Antibody Fv mutations against a cytochrome c domain-containing protein

The target is a cytochrome c domain-containing protein from a Halobacteriovoraceae bacterium, possibly a single domain of it. The modelled site combines a loop and helix near the N-terminus with an extended loop nearer the C-terminus.

Target sequence: MKISILLAMLFSASSVIAWDAKKEFTTNCATCHSIGGGDKTGPDLAGVTERREEKWLIKFIQYAPGMIDGDPEDEEYKTPDPLAVKIYKKYEPIKMTEQMLEPEQIKKLLAYIKEQSKGKTAKGKILEVK

Starting antibody Fv: VH: DVQLQESGPSLVKPSQTLSLTCSVTGDSIINDNWSWIRKFPGNRLEYMGYVLHDGNANYNPSLKSRISITRDTSKNQYYLDLNSVTTEDTATYYCANKRGRYWGQGTLVTVSA VL: DIVLTQSPATLSVTPGNSVSLSCRASQSVLTSLHWYQQKSHESPRLLIKFASTRESGIPSRFSGSGSGTDFTLSINSVETEDFGMYFCQQNFGNLITFGGGTKLEIK

Here is the predicted structure of the unmutated complex.
């Protein structure tokens, strides 16, 4: 009879730092944006996930200057986006800066904004392009 | 073309405040976020903190009781103040934009009695 | 803090050969891992952002791969101007951190 010794290696997981959308927003976004509190240096974000396409929002948050000015060195951002330009014109000279966030982080940030928007309406003009 | 240049003392005595200036040309500092990074002897890099394009700053927790990053948009400059320095603060100090595309040339600051 | 461990510490190579540099994170950083080059007496230079995207103006012989905890910078056909230090950086956690670096030197 062969007794197989199954050694179960129980490794205690080290402390894991989970990326936190609330902390990201509070640290890097809330200085310029409110969610339902009205415009600051940037627009009120309440309901933004319902009025803008997710793909557009990811692109804008990642590299807003590229969507506003165009970037001839970056094919995805080569041509200015009309809505981004119109939004910038309202809040100039303050331009939203490039965010070093990968798309999954941005999706979690948008989910946070959506949750915080519940029961709130942006206070200020919602800009559109025709 | 955006260019950054550090300036300030190369020698600071222990317990004093290290004060550096980053001068930015080629764009307005209101169009980006700006950071300070230092490189210790032995090639270890440390991210010290940043100031957002609206003037709000965020700091490395290990430094937060001693560090201040501020700016003057009329001079197109931003600043590092590091209080109560010790010899362990001897490093080459770099200014850079937060995403890391533009860097200054770096300035060596020695903290010595 | 998220610790980035780079290996090897020093890599000796003859120009024309290809190399791979490793960066391992102490926890997942998704793709929030960036690579910098620093030549002697120069400032750091961003090479690769988001693990695999070359920064504008970076030669195509540089490439990056990986996600989560294991990342690789590859240099195909090393040129003499490529010698120097290479650092990885993460900005996933609350504190932005750098790896300890890999020195690429002539064999």
């Amino acid at each position: 009879m062969k007794i197989s010794i199954l050694l179960a290696m129980l490794f205690s997981a080290s402390s894991v730092i989970a990326w936190d959308a609330k902390k990201e927003f509070t640290t890097n976004c809330a200085t310029c944006h409110s969610i339902g509190g009205g415009d600051k240096t940037g627009p009120d974000l309440a309901g933004v996930t319902e009025r803008r396409e997710e793909k557009w929002l990811i692109k804008f948050i990642q590299y807003a200057p590229g969507m506003i000015d165009g970037d001839p060195e970056d094919e995805e951002y080569k041509t200015p986006d009309p809505l981004a330009v119109k939004i910038y014109k309202k809040y100039e000279p303050i331009k939203m800066t490039e965010q070093m966030l990968e798309p999954e982080q941005i999706k979690k940030l948008l989910a946070y904004i959506k949750e915080q928007s519940k029961g709130k309406t942006a206070k200020g003009k919602i800009l559109e392009v025709k | 073309d955006v260019q950054l240049q550090e300036s300030g003392p190369s020698l600071v005595k222990p317990s004093q405040t290290l004060s550096l200036t980053c001068s930015v040309t080629g764009d307005s500092i209101i169009n980006d976020n700006w950071s300070w990074i230092r490189k210790f002897p032995g090639n270890r890099l440390e991210y010290m903190g940043y100031v957002l394009h609206d003037g709000n700053a965020n700091y490395n927790p290990s430094l937060k009781s001693r560090i201040s990053i501020t700016r003057d948009t009329s001079k197109n400059q931003y600043y590092l103040d590091l209080n109560s320095v010790t010899t362990e603060d001897t490093a080459t100090y770099y200014c850079a934009n937060k995403r890391g595309r533009y860097w200054g040339q770096g300035t060596l600051v020695t903290v010595s009695a | 803090d998220i610790v980035l461990t780079q290996s090897p510490a020093t890599l000796s190579v003859t120009p024309g050969n290809s190399v791979s540099l490793s960066c391992r994170a102490s926890q997942s950083v998704l793709t929030s891992l960036h690579w910098y080059q620093q030549k002697s007496h120069e400032s750091p230079r961003l090479l690769i952002k988001f693990a695999s995207t070359r920064e504008s103006g970076i030669p195509s012989r540089f490439s990056g791969s990986g996600s989560g905890t294991d990342f690789t910078l590859s240099i195909n056909s090393v040129e003499t101007e490529d010698f120097g230090m290479y650092f990885c950086q993460q900005n996933f956690g609350n504190l932005i951190t750098f790896g300890g670096g890999t020195k690429l030197e002539i064999k």

All structures and binding effects described here are computed, not measured. Numbering is sequential along each chain and follows no antibody scheme. Binder residues are marked heavy or light, and the other numbered residues belong to the target. Each mutant is built on and compared with the current lead, initially the starting design.

Heavy Tyr50Phe removes the hydroxyl from a CDR-H2 residue that hydrogen-bonds to target Asn28. The mutation is predicted to be deleterious and is not kept. Phenylalanine makes no persistent contact with the target, which suggests that the polar tip is what ties this ring to the asparagine.

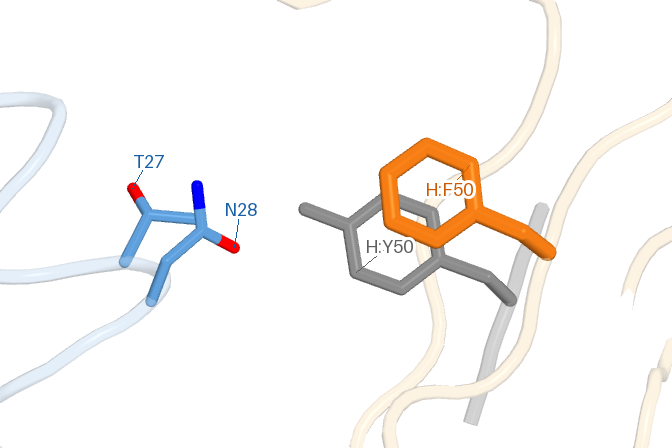
Heavy Tyr50Phe is shown with target Thr27 and Asn28, with the old side chain in gray, the new one in orange and target residues in blue. The close-ups each come from a single predicted structure, whose polar contacts are dashed; the description keeps to bonds found in a majority of the models.

Light Phe50Met replaces a CDR-L2 ring that rests against target Met100, Leu101 and Glu102. The predicted effect is strongly deleterious, and phenylalanine stays. The mutant cannot be placed reliably on the target, so its contacts are unknown. A flexible methionine may be a poor substitute for a flat, rigid surface against this loop.

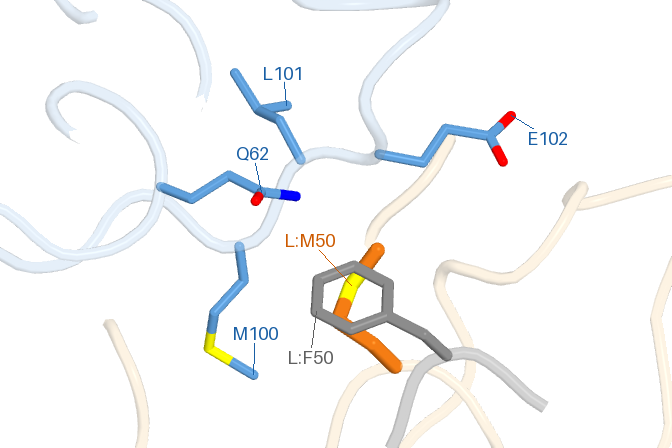
Light Phe50Met is shown with target Gln62, Met100, Leu101 and Glu102.

In CDR-L3, light Gly93Met adds a side chain where glycine only grazes target Ile17. This is predicted to be deleterious, leaving the current lead unchanged. Methionine does reach target Ile17, Ala18 and Trp19, so added contact alone is not enough. A long hydrophobic group may fit awkwardly on this side of the loop.

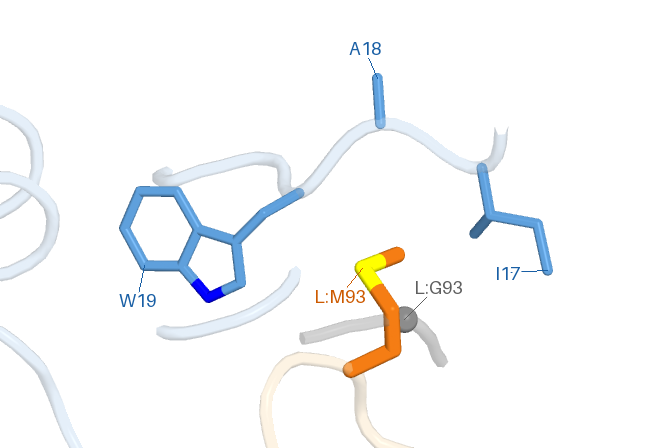
Light Gly93Met is shown beside target Ile17, Ala18 and Trp19.

Heavy Asp54Asn + light Gln27Leu alters both chains. The CDR-H2 aspartate hydrogen-bonds to target Thr31, while the CDR-L1 glutamine lies against Val16 and Ile17 and bonds to the Ile17 backbone. The pair is predicted to be strongly deleterious and is discarded. No dependable binding geometry emerges. A leucine side chain cannot reproduce the glutamine's hydrogen bond, and asparagine removes a charge, but the effects cannot be separated.

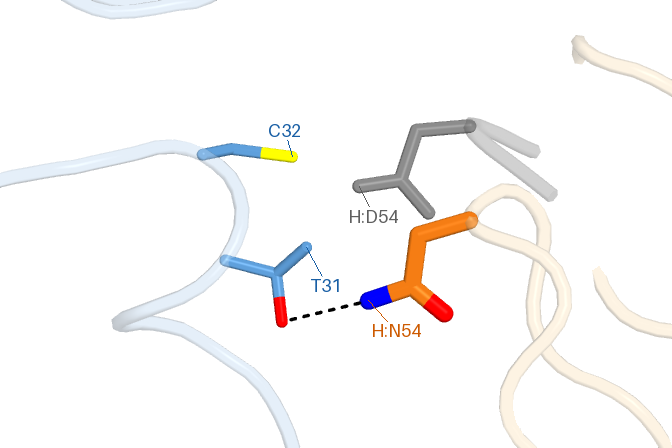
Heavy Asp54Asn is shown with target Thr31 and Cys32.

Heavy Asn33Asp + heavy His53Leu + light Thr31Glu changes residues facing the extended loop. Heavy Asn33, in CDR-H1, hydrogen-bonds to target Thr97, and heavy His53, in CDR-H2, leans on the same threonine. Light Thr31, in CDR-L1, hydrogen-bonds to target Glu102. Predicted to be beneficial, this mutant becomes the current lead.

Heavy Asp33 keeps the bond to Thr97 and also packs against it, heavy Leu53 spans Ile94 and Thr97, and the unchanged heavy Leu52 now meets Asn28. Light Glu31 makes a backbone hydrogen bond with Glu102, although it brings negative charges close together. Broader heavy-chain packing may outweigh that repulsion, but no single mutation can be credited.

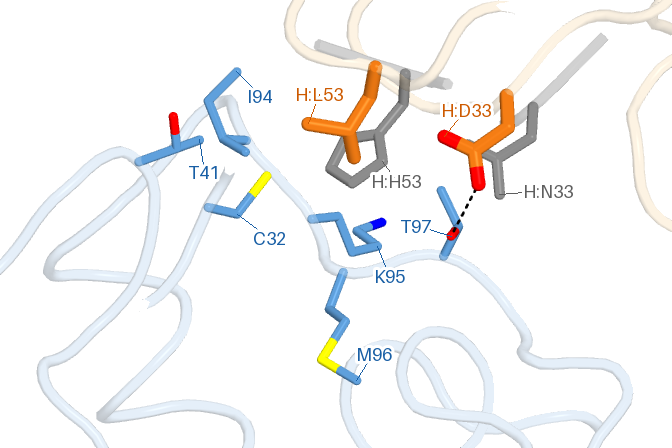
Heavy His53Leu and heavy Asn33Asp are shown with target Cys32, Thr41 and Ile94 through Thr97.

Heavy Ile30Leu shifts the branch point of a CDR-H1 side chain that contacts target Pro93 and Ile94. The change is predicted to be beneficial and is carried forward. Leucine has no lasting contact with the target, so the contacts do not explain the gain. One possibility is that the binder loop sits more comfortably without a branch next to its backbone.

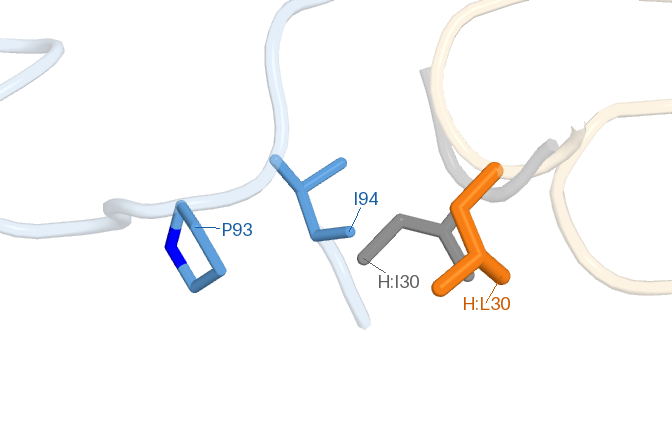
Heavy Ile30Leu is shown with target Pro93 and Ile94.

Heavy Leu53Glu + heavy Asp54His + light Glu31Asn redistributes charge across the interface. In the current lead, the leucine covers target Ile94 and Thr97, the aspartate bonds to Thr31 and touches Cys32, and the glutamate has its backbone bond with Glu102. The combination is predicted to be strongly deleterious and is dropped. The modelled complex is too uncertain to assign contacts. A carboxylate beside hydrophobic Ile94, or a bulkier ring beside Thr31, could plausibly contribute.

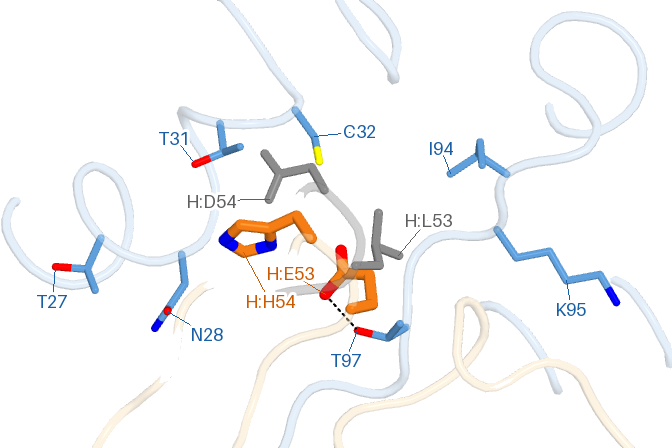
Heavy Leu53Glu and heavy Asp54His are shown with target residues including Thr31, Cys32, Ile94 and Thr97.

Light Val29Ile enlarges a CDR-L1 residue that makes only marginal contact with target Glu102. It is predicted to be beneficial and joins the current lead. Isoleucine remains just as peripheral, but light Phe92 gains a backbone hydrogen bond with target Trp19. The effect is probably indirect, perhaps through packing within the light chain that adjusts the neighbouring CDR-L3.

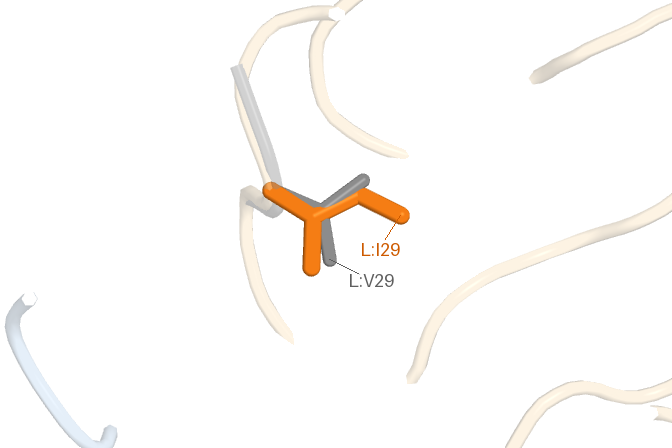
Light Val29Ile is shown with no target residue near enough to be drawn.

Light Phe50Trp puts a larger aromatic group where phenylalanine contacts target Met100, Leu101 and Glu102. A strongly deleterious effect is predicted, so phenylalanine is retained. Tryptophan touches the same residues, but nearby interactions shift. Light Ser32 exchanges its hydrogen bond to Gln105 for a backbone bond with Glu102, and light Phe92 loses its bond with Trp19 while gaining contact with Gln105. Together with the methionine result, this suggests a need for phenylalanine's particular size and shape, beyond hydrophobicity alone.

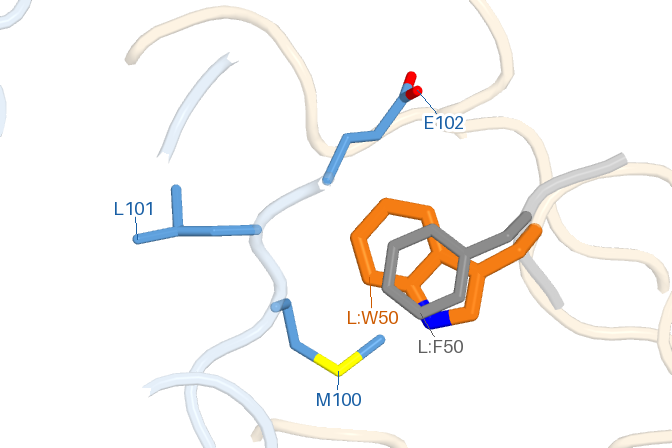
Light Phe50Trp is shown against target Met100, Leu101 and Glu102.

Heavy Asp33Trp exchanges the small acid that bonds to and packs against target Thr97 for a bulky indole. This mutant is predicted to be strongly deleterious and is set aside. Tryptophan contacts Asn28 and Thr97 without the hydrogen bond. Heavy Tyr50 loses its packing against Asn28, and heavy Leu53 leaves Ile94 and Thr97 for Cys32. Although heavy Leu30 now reaches Ile94 and heavy Asp32 bonds to Thr97, the large ring appears to crowd its neighbours out of more useful positions.

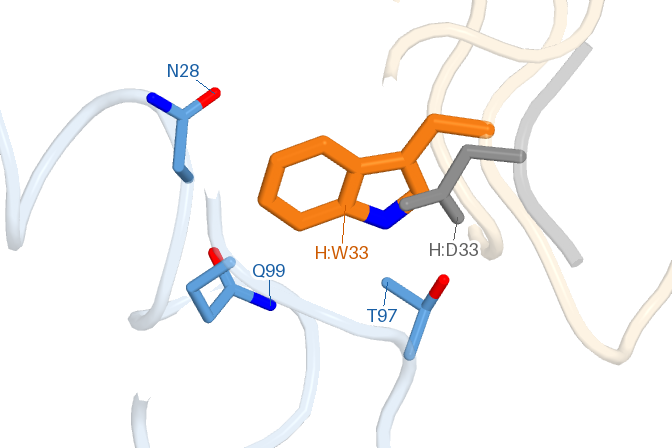
Heavy Asp33Trp is shown with target Asn28, Thr97 and Gln99.

In CDR-H3, heavy Lys98Ser shortens a side chain that merely brushes target Asn28. The prediction is strongly deleterious, and lysine stays. Serine has no stable target contact, and packing is lost between heavy Tyr50 and Asn28, heavy Leu53 and Ile94, and heavy Asn58 and Thr27. The lysine may therefore support the heavy-chain binding surface despite contributing little direct contact.

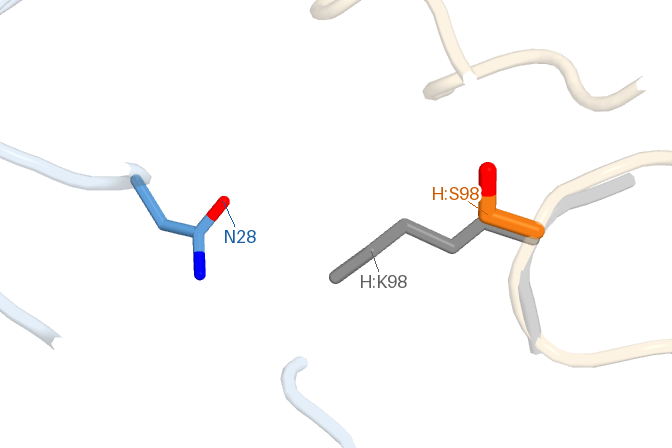
Heavy Lys98Ser is shown with target Asn28.

Heavy Asp54Asn + light Glu31Thr + light Gly93Leu includes a return to the starting threonine. Beforehand, the aspartate engages target Thr31 and Cys32, the glutamate lies beside Glu102, and the glycine has no consistent partner. Together these mutations are predicted to be deleterious, and none is kept.

The new contacts look reasonable individually. Heavy Asn54 bonds to Thr31, including its backbone, light Thr31 bonds to Glu102 without charge repulsion, light Leu93 meets Ile17 and Trp19, and light Asn94 gains a bond to Thr27. However, heavy Tyr50 and heavy Asn58 lose their packing against the helix, and light Ser32 loses its bond to Gln105. The cause is not isolated, although leucine faces the same patch as the earlier methionine at light position 93.

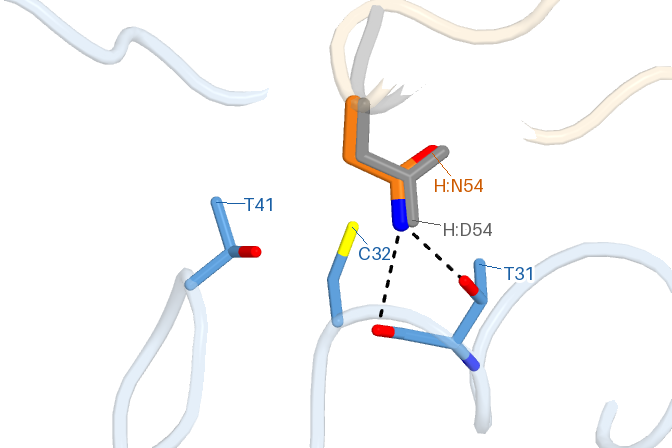
Heavy Asp54Asn is shown with target Thr31, Cys32 and Thr41.

Heavy Arg99Gly + light Leu30Val trims residues in CDR-H3 and CDR-L1. The arginine forms a salt bridge with target Glu98 and lies along Glu98 and Met100, while the leucine contacts Glu102. The mutant is predicted to be deleterious, and the current lead stands. Valine still meets Glu102, but glycine scarcely reaches Met100. Heavy Tyr50 and heavy Asn58 again lose helix packing, and light Ser32 loses its Gln105 bond. Heavy Arg101 takes over the salt bridge, which may only partly compensate for the missing side chain; a contribution from valine cannot be excluded.

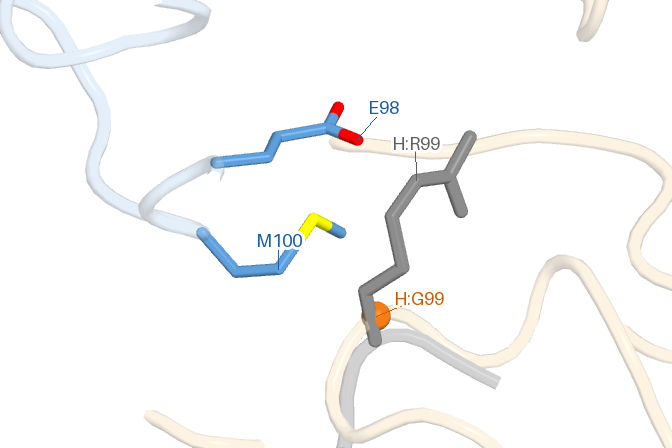
Heavy Arg99Gly is shown with target Glu98 and Met100.

Light Gln27Phe replaces the amide that contacts target Ile17 and hydrogen-bonds to its backbone. Predicted to be deleterious, the mutation is not adopted. The ring settles against Val16 and Ala18 but cannot supply that bond, and light Phe92 also loses its backbone bond with Trp19. Hydrophobic contact seems a poor exchange for these polar links.

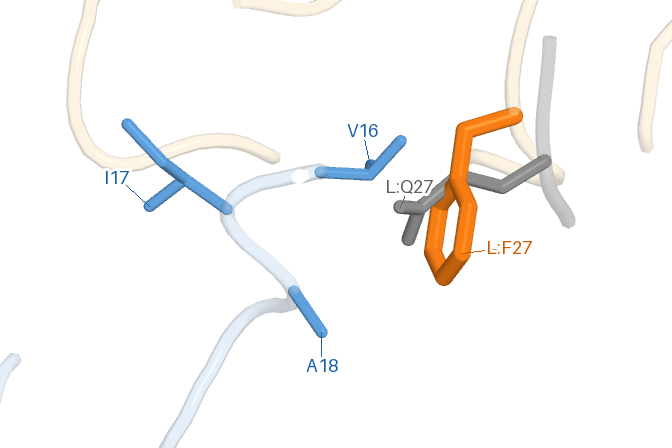
Light Gln27Phe is shown beside target Val16, Ile17 and Ala18.

Light Phe92Asp + light Gly93Thr changes adjacent CDR-L3 residues. Phenylalanine rests on target Trp19 and shares a backbone hydrogen bond with it, whereas glycine makes no sustained contact. The pair is predicted to be beneficial and enters the current lead. Light Asp92 contacts Ala18, while light Thr93 lies against Lys23, Glu24 and Thr27 and hydrogen-bonds to Glu24.

Elsewhere, heavy Asn58 gains a bond to the Thr27 backbone, light Ile2 in the framework meets Ala18, and light Leu30 meets Ile17. Light Gln27 and light Asn94 give up packing against Ile17 and Lys23, respectively. Threonine thus engages the polar helix, whereas methionine and leucine at this position faced the preceding loop. That may explain the gain, but it could depend on the accompanying aspartate.

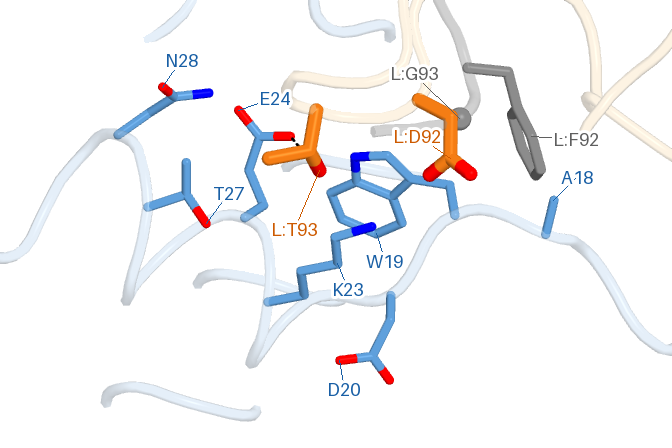
Light Phe92Asp and light Gly93Thr are shown with target residues including Ala18, Trp19, Lys23, Glu24 and Thr27.

The best design overall carries heavy Ile30Leu + Asn33Asp + His53Leu and light Val29Ile + Thr31Glu + Phe92Asp + Gly93Thr. Relative to the start, this set is predicted to be strongly beneficial, and its interface is modelled with confidence.

Final antibody Fv: VH: DVQLQESGPSLVKPSQTLSLTCSVTGDSILNDDWSWIRKFPGNRLEYMGYVLLDGNANYNPSLKSRISITRDTSKNQYYLDLNSVTTEDTATYYCANKRGRYWGQGTLVTVSA VL: DIVLTQSPATLSVTPGNSVSLSCRASQSILESLHWYQQKSHESPRLLIKFASTRESGIPSRFSGSGSGTDFTLSINSVETEDFGMYFCQQNDTNLITFGGGTKLEIK

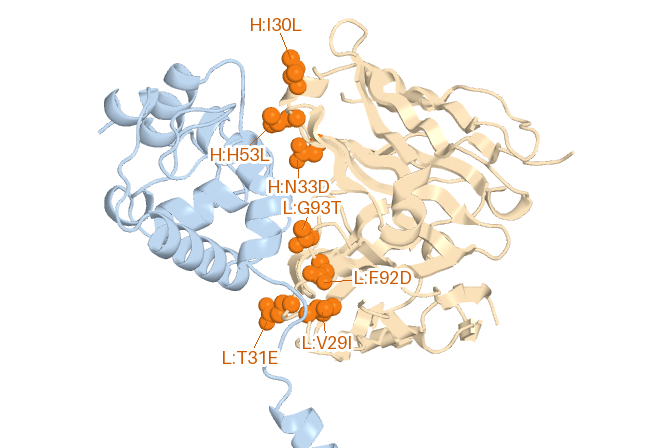
The whole final complex is shown with the target in pale blue, the binder in pale orange and side chains that differ from the start as orange spheres.

The predictions favor a binder that holds both the extended loop and the helix. Along the loop, they favor phenylalanine at light 50 against target Met100 through Glu102, arginine at heavy 99 beside Glu98, and a small hydrogen-bonding residue at heavy 33 with leucine at heavy 53 around Thr97. Along the helix, they favor polar groups: tyrosine at heavy 50 for Asn28, aspartate at heavy 54 for Thr31, and threonine at light 93, paired with aspartate at light 92, for Glu24. The preferences at heavy 53, 54 and 99 and for the light 92 and 93 pair rest on combined mutations and are less certain. Leucine at heavy 30, lysine at heavy 98 and isoleucine at light 29 are favored despite little direct contact, probably as structural support.

The same predictions disfavor tryptophan at heavy 33, methionine or tryptophan at light 50, long hydrophobic side chains at light 93, and nonpolar replacements for heavy Tyr50 or light Gln27. Added bulk is best avoided where it displaces a neighbour's packing or hydrogen bonds.